Engineer: The target is a DNA-directed DNA polymerase, possibly just one domain of it: MKLRFVDSFRFLSRPLDKLSETLDSSQCIEVKKYFHNEKEFNLMRRKGVFPYSYVSSFEKLDEEGLPSKEKFFDNLRGEPISDEDYEKAKEIWNTFNCKTLNDYAMLYLKTDVLLLADVFEKFV

The starting nanobody, numbered sequentially along its chain, is: QVQLVESGGGLVQAGGSLRLACIASGRDSDLDAAAWFRQAPGKEREFVAAILIAIGFIYYGESVKGRFTISRDNAKNTVYLQMNRLKPEDTAVYFCAALRISYKTDDNFDYYFFWGQGTQVTVSS

The predicted pose of the binder on its target:
């Protein structure tokens, strides 16, 4: 039962991240309502990366600090993240004052839902 | 192919409650996400609430947070919107929307979007 969260998070967030790539700035209505600060909006409208393979259990979410770049390697894709993407993850972490990986995960999920709301409006 | 049907709309006095249902039917009606939107006359459609179904993550629009509750019944493929402490400003056509994702490969996904026909909610003062 608890293992389902980690698998479901990975299973859902990757396709939503890809779907969000279809939005331009003018289509990010719900994202703008939440991230009304220009810096925050620009960081979140193009979602960063999440260490799906590293977060294998609930206990990982309690970790203090952004995992190292190597932990963002996705076993399903077999690809490391770029330096650019990792720097963005660090900027997001610092901008939103994340303390734990749970804070980063919740920010990521909230952004997923806001982007999904904007995508729904696009594909009416 | 999935079809969404809203029900539960109607006329209610301010301060009252209504419960909307969105029933998903059809072949392979497993949904990955569902949402409620609303549109009042002369206004743009407004996001109300969403649920990421397998995770159970829920998000509410600011105007309804604390008054509305989204939930679902897995056995019935039904998503609900419980609307409490209704205000005249809540008067709108309420639409259910849903997303089903078909997984082909790691990075190759098909997306299927569905919208209901809407149900009218009218809140009188």
């Amino acid at each position: 039962m608890k293992l389902r969260f980690v698998d479901s998070f990975r299973f859902l967030s990757r396709p939503l991240d890809k779907l969000s790539e279809t939005l331009d700035s003018s289509q990010c209505i719900e994202v703008k309502k939440y991230f009304h600060n220009e810096k925050e909006f620009n960081l979140m409208r193009r979602k960063g990366v999440f260490p799906y393979s590293y977060v294998s259990s609930f206990e990982k979410l309690d970790e203090e600090g952004l995992p190292s770049k190597e932990k963002f390697f996705d076993n399903l894709r077999g690809e490391p993240i770029s330096d650019e993407d990792y720097e963005k993850a660090k900027e997001i972490w610092n901008t939103f004052n994340c303390k734990t990986l749970n804070d980063y995960a919740m920010l990521y999920l909230k952004t997923d839902v806001l982007l999904l709301a904007d995508v729904f409006e696009k594909f009416v | 192919q999935v079809q969404l049907v809203e029900s539960g709309g109607g006329l209610v006095q301010a301060g009252g409650s209504l419960r909307l249902a969105c029933i998903a039917s059809g072949r392979d009606s497993d949904l990955d996400a569902a949402a409620w939107f609303r549109q009042a006359p002369g206004k743009e459609r407004e996001f109300v609430a969403a649920i990421l179904i397998a995770i159970g993550f829920i998000y509410y629009g600011e105007s309804v947070k604390g008054r509305f509750t989204i939930s679902r019944d897995n056995a019935k493929n039904t998503v609900y919107l419980q609307m409490n402490r209704l205000k005249p400003e809540d008067t709108a056509v309420y639409f259910c929307a849903a997303l089903r994702i078909s997984y082909k490969t790691d990075d190759n996904f098909d997306y299927y979007f569905f919208w209901g026909q809407g149900t009218q909610v009218t809140v009188s003062s």

Analyst: All structures and outcomes here come from computation, with none measured by experiment.

Engineer: Take D to E at position 110, in the binder's CDR3, where the aspartate has no steady target contact. Is that a gain or a loss?

Analyst: Neither, by the prediction, so the parent sequence stays. Glutamate finds no steady partner either, and extra length probably matters little when the charge is unchanged.

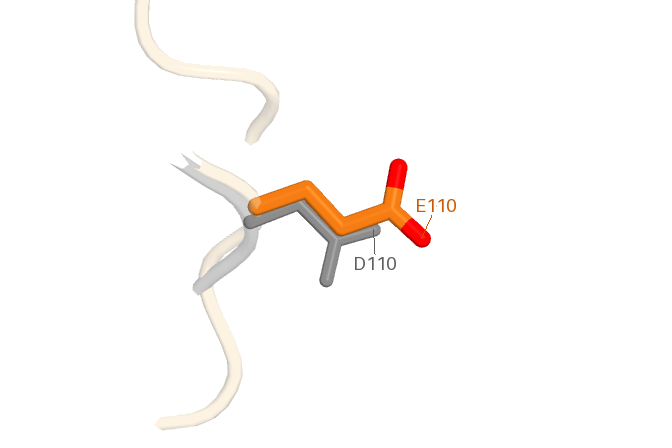
D to E at position 110, with the old side chain gray and the new one orange; target residues would be blue, but none is near enough to draw. Only one of the repeated predictions is pictured each time, with dashes for its possible hydrogen bonds; the description keeps to bonds found in a majority of the models.

Engineer: The binder's Y103, also in CDR3, rests against target F11 and P15 and hydrogen-bonds to the F11 backbone. Does Y to I at position 103 cost us anything?

Analyst: Predicted binding holds, without a gain worth keeping. Isoleucine still touches F11 but gives up P15 and the hydrogen bond, which suggests those contribute little.

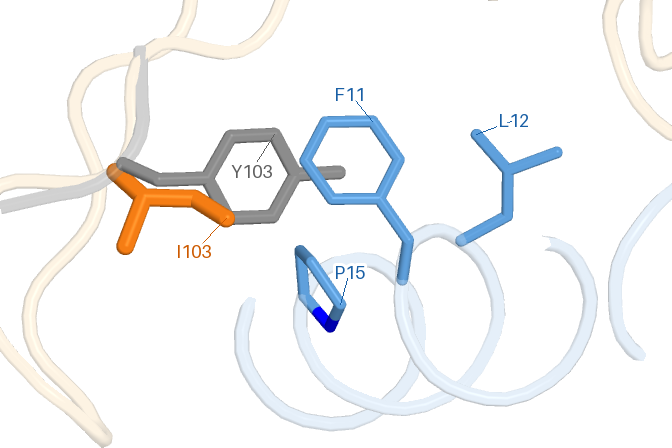
Y to I at position 103, beside target F11, L12 and P15.

Engineer: In CDR2, F57 lies against target L109, K110 and V113. Is F to S at position 57 worth synthesizing for tighter binding?

Analyst: No, it is predicted to bind worse. Serine only grazes L109 and V113. Contacts appear and disappear elsewhere, including a new hydrogen bond from binder Y59 to target E30, but they apparently cannot replace a broad nonpolar ring covering this helix.

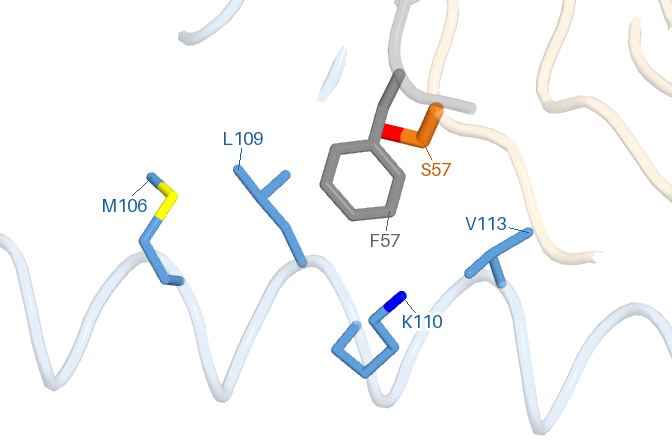
F to S at position 57, beside target M106, L109, K110 and V113.

Engineer: Back to the tyrosine on target F11 and P15: does Y to K at position 103 help or hurt?

Analyst: The prediction is a wash, and the tyrosine stays. Lysine makes no steady target contact, further evidence that the interface depends little on this side chain.

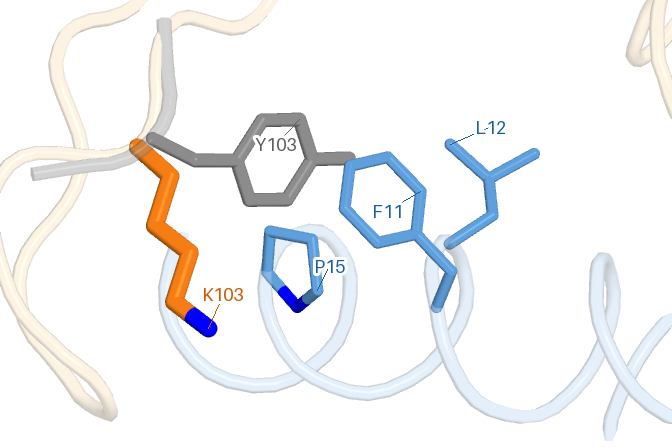
Y to K at position 103, beside target F11, L12 and P15.

Engineer: Does Y to W at position 103, replacing that same ring and its hydrogen bond, cost any binding?

Analyst: Yes, predicted binding is weaker. Tryptophan retains only F11, while binder I55 loses target F9 and binder Y111 loses P15. Since isoleucine and lysine are tolerated, the likely trouble is the larger ring disturbing its surroundings.

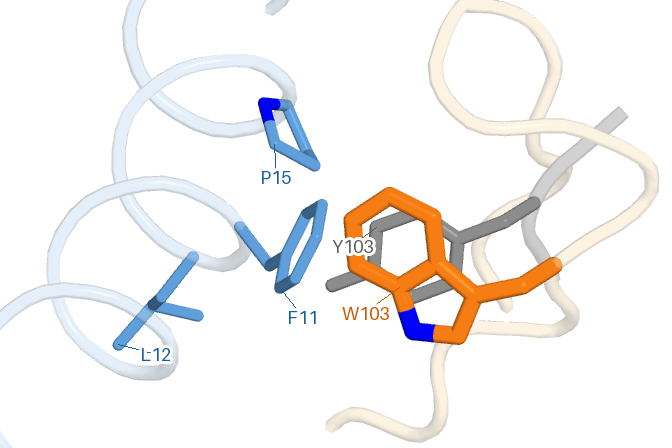
Y to W at position 103, beside target F11, L12 and P15.

Engineer: F113 in the binder's CDR3 touches target L19, V119, F120 and F123. Is F to I at position 113 worth making?

Analyst: Yes, predicted binding improves, and this becomes the parent sequence. Isoleucine keeps just F120 and F123, and binder Y111 lets go of P15. However, binder D32 and I101 now reach target F11, and framework W115 hydrogen-bonds to the F120 backbone. The smaller hydrophobic side chain may let the whole nanobody settle more comfortably.

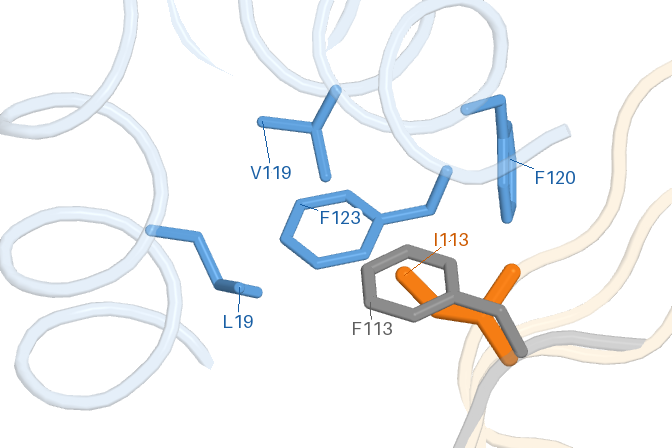
F to I at position 113, beside target L19, V119, F120 and F123.

Engineer: With D32 of CDR1 now against target F11, is D to Y at position 32 a gain or a loss?

Analyst: A large predicted loss. Tyrosine touches L12 and P15 and hydrogen-bonds to the L12 backbone, but binder I101 loses F11, I55 loses F9, and W115 loses its hydrogen bond. The ring probably wins its own contacts by displacing others.

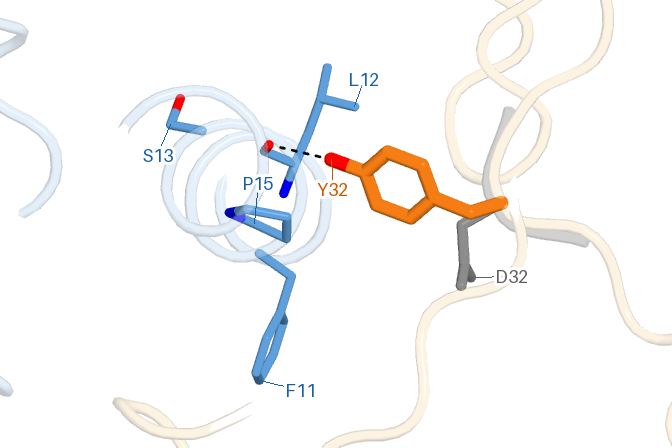
D to Y at position 32, beside target F11, L12, S13 and P15.

Engineer: L99 in CDR3 sits on target L116 and F120. Does L to K at position 99 cost us anything?

Analyst: Yes, a great deal in the prediction, which no longer places the binder reliably. There are no trustworthy new contacts to read, but burying a charge among nonpolar side chains is a plausible cause.

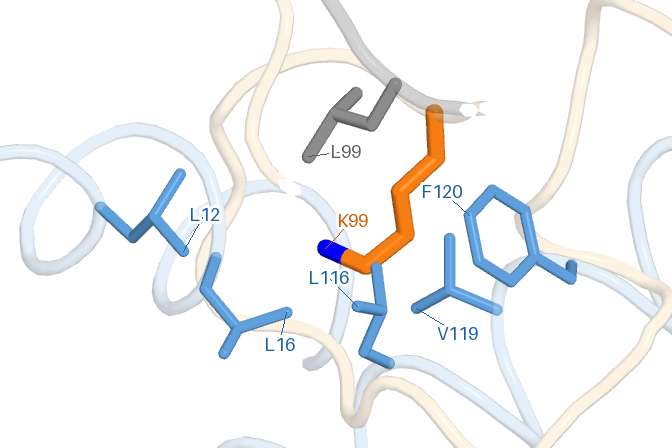
L to K at position 99, laid onto the parent's pose beside target L12, L16, L116, V119 and F120.

Engineer: The binder's F109, in CDR3, contacts target R14, P15 and K18. Would F to M at position 109 be worth synthesizing?

Analyst: No, its computed binding is weaker. Methionine keeps R14 and P15 but misses K18. A flat phenyl ring may fit the proline and the long stems of those basic residues better than a flexible chain does.

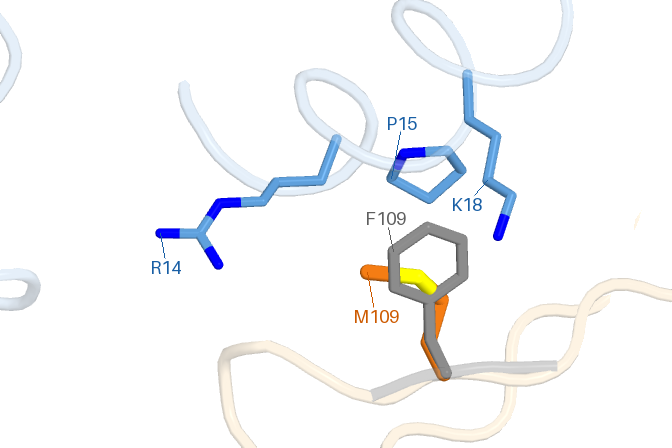
F to M at position 109, beside target R14, P15 and K18.

Engineer: A54 in CDR2 touches target S8. Which way does A to N at position 54 go?

Analyst: Neither way in the prediction, so alanine stays. Asparagine merely brushes S8 and F11, and its amide appears to find nothing useful to pair with.

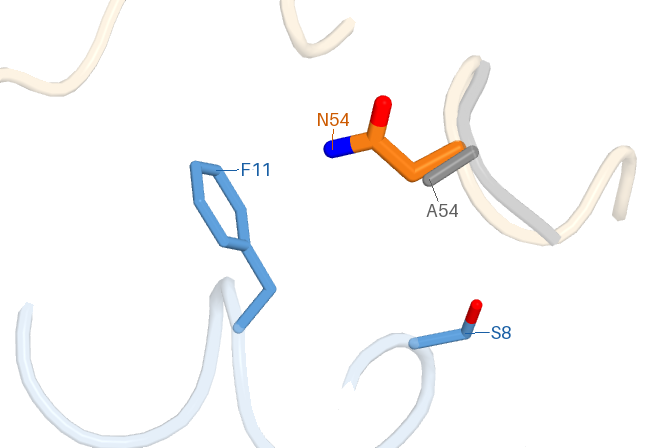
A to N at position 54, beside target S8 and F11.

Engineer: Consider A to I at position 35 together with Y to W at position 59. A35, in CDR1, touches target F120, and Y59, in CDR2, touches K110, V113 and L114. Does the pair cost binding?

Analyst: No, it gains predicted binding, and both mutations enter the parent sequence. I35 reaches L116 and A117 as well as F120, and W59 adds Y34. Binder F47 trades E30 and A117 for V113, which A50 also meets, and A54 picks up F11. Fuller coverage of the nonpolar helix face is a reasonable explanation, though neither mutation can be credited alone.

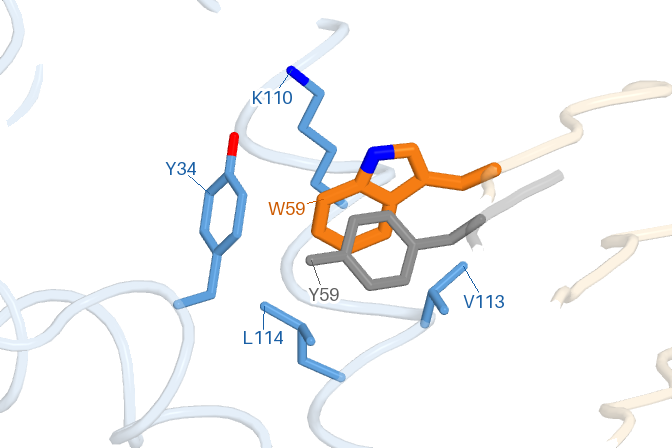
Y to W at position 59, beside target Y34, K110, V113 and L114.

Engineer: W59 now covers target Y34, K110, V113 and L114, and binder F109 still meets R14, P15 and K18. Is W to Y at position 59 with F to Y at position 109 worth making?

Analyst: No, binding is expected to weaken. Y59 misses L114, and Y109 gains a hydrogen bond to the R14 backbone but loses K18, as methionine does. Either lost contact could matter, and the pair does not tell us which.

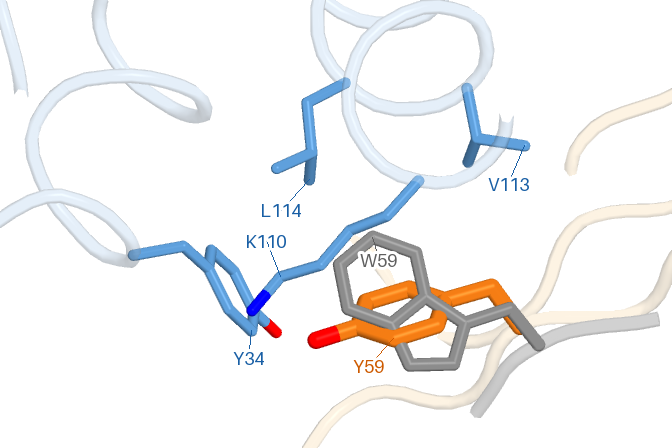
W to Y at position 59, beside target Y34, K110, V113 and L114.

Engineer: I101 in CDR3 rests on target F11 and P15. Is I to Y at position 101 a gain or a loss?

Analyst: A large loss, by the prediction. Tyrosine keeps both contacts, adds L12, and hydrogen-bonds to the F11 and L12 backbones. Meanwhile binder D32 and A54 lose F11, and A54 loses its backbone hydrogen bond to S8. As at position 32, a ring that looks good locally seems to unseat its neighbors.

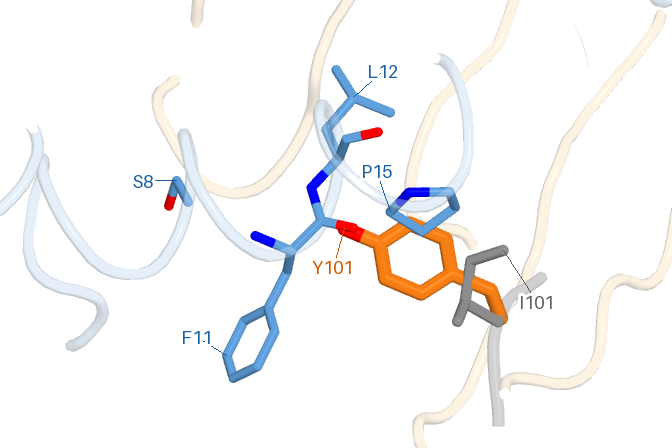
I to Y at position 101, beside target S8, F11, L12 and P15.

Engineer: In the parent, A54 has that hydrogen bond to target S8 and touches F11, while I101 touches F11 and P15. Does A to K at position 54 with I to L at position 101 cost anything?

Analyst: Yes, modelled binding falls. K54 only skims target L3 and S8, and L101 exchanges F11 for L12. Binder I55 gains L12, but D32 loses F11 and F109 loses R14. A looser hold on F11 may be responsible, through either mutation or both.

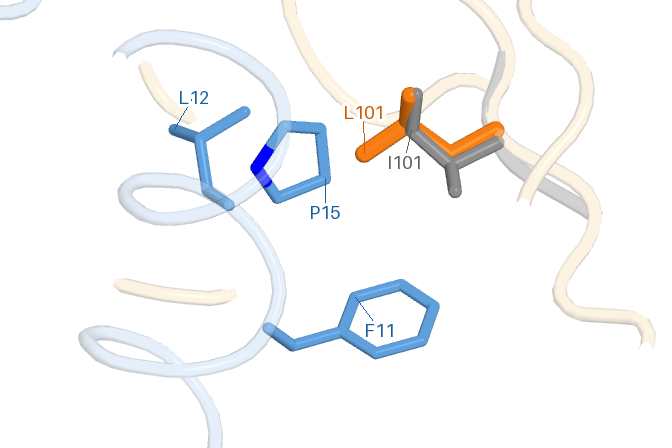
I to L at position 101, beside target F11, L12 and P15.

Engineer: D32 touches target F11, and I55 in CDR2 lies against S8, F9 and L109. Is D to F at position 32 with I to T at position 55 worth synthesizing?

Analyst: No, it is predicted to be far worse, with no dependable binding pose. A ring at 32 may again crowd the site, and threonine offers less nonpolar surface than isoleucine, but their effects cannot be separated.

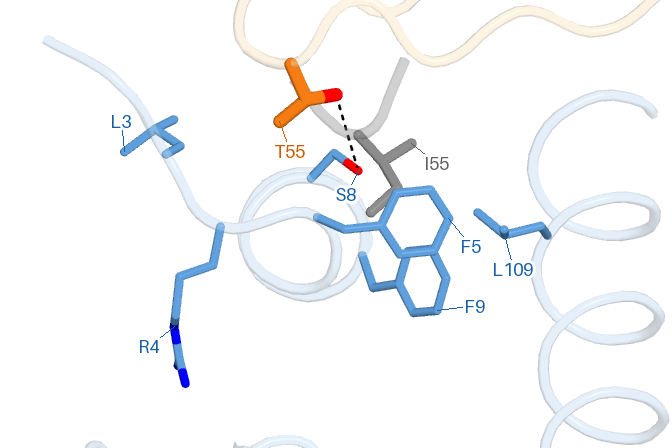
I to T at position 55, beside target L3, R4, F5, S8, F9 and L109.

Engineer: Which design comes out best overall?

Analyst: The one carrying F to I at position 113, A to I at position 35 and Y to W at position 59. Its modelled interface is confident, and it is predicted to bind far better than the start.

Its sequence is: QVQLVESGGGLVQAGGSLRLACIASGRDSDLDAAIWFRQAPGKEREFVAAILIAIGFIWYGESVKGRFTISRDNAKNTVYLQMNRLKPEDTAVYFCAALRISYKTDDNFDYYIFWGQGTQVTVSS

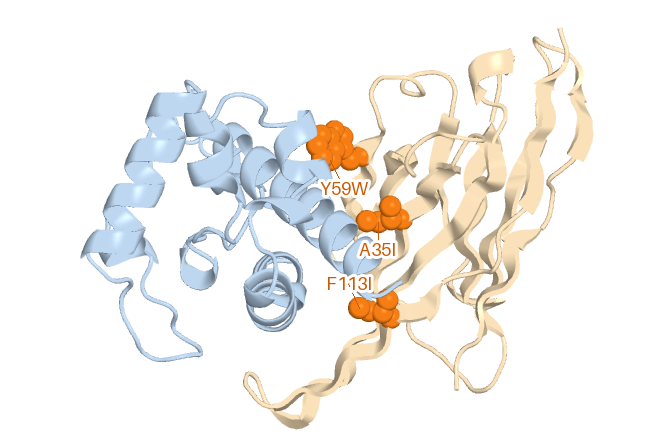
The final complex, with the target pale blue, the binder pale orange and the side chains that differ from the start as orange spheres.

Engineer: What does this target want from a binder?

Analyst: The predictions favor close-fitting nonpolar coverage of the helical surface from target L109 to F123. Aromatic F57 and W59 cover the K110 and V113 end. Aliphatic I35, L99 and I113 gather around target F120, alongside framework F37 and W115. Bigger is not always better, since isoleucine is predicted to outperform phenylalanine at binder position 113.

Around target F11 and P15, they favor keeping compact D32 and I101, with phenylalanine at binder position 109 reaching K18. Salt bridges also feature, though no variant tests them: binder R45 to target E121, D106 to R14 and R77, and D107 to R14. Binder positions 103 and 110 tolerate some change, as does 54 with asparagine.

They disfavor a charge at binder position 99, a small polar residue at 57, rings at 32 or 101, and tryptophan at 103. Above all, a new hydrogen bond is not predicted to pay if it comes at the expense of the surrounding fit.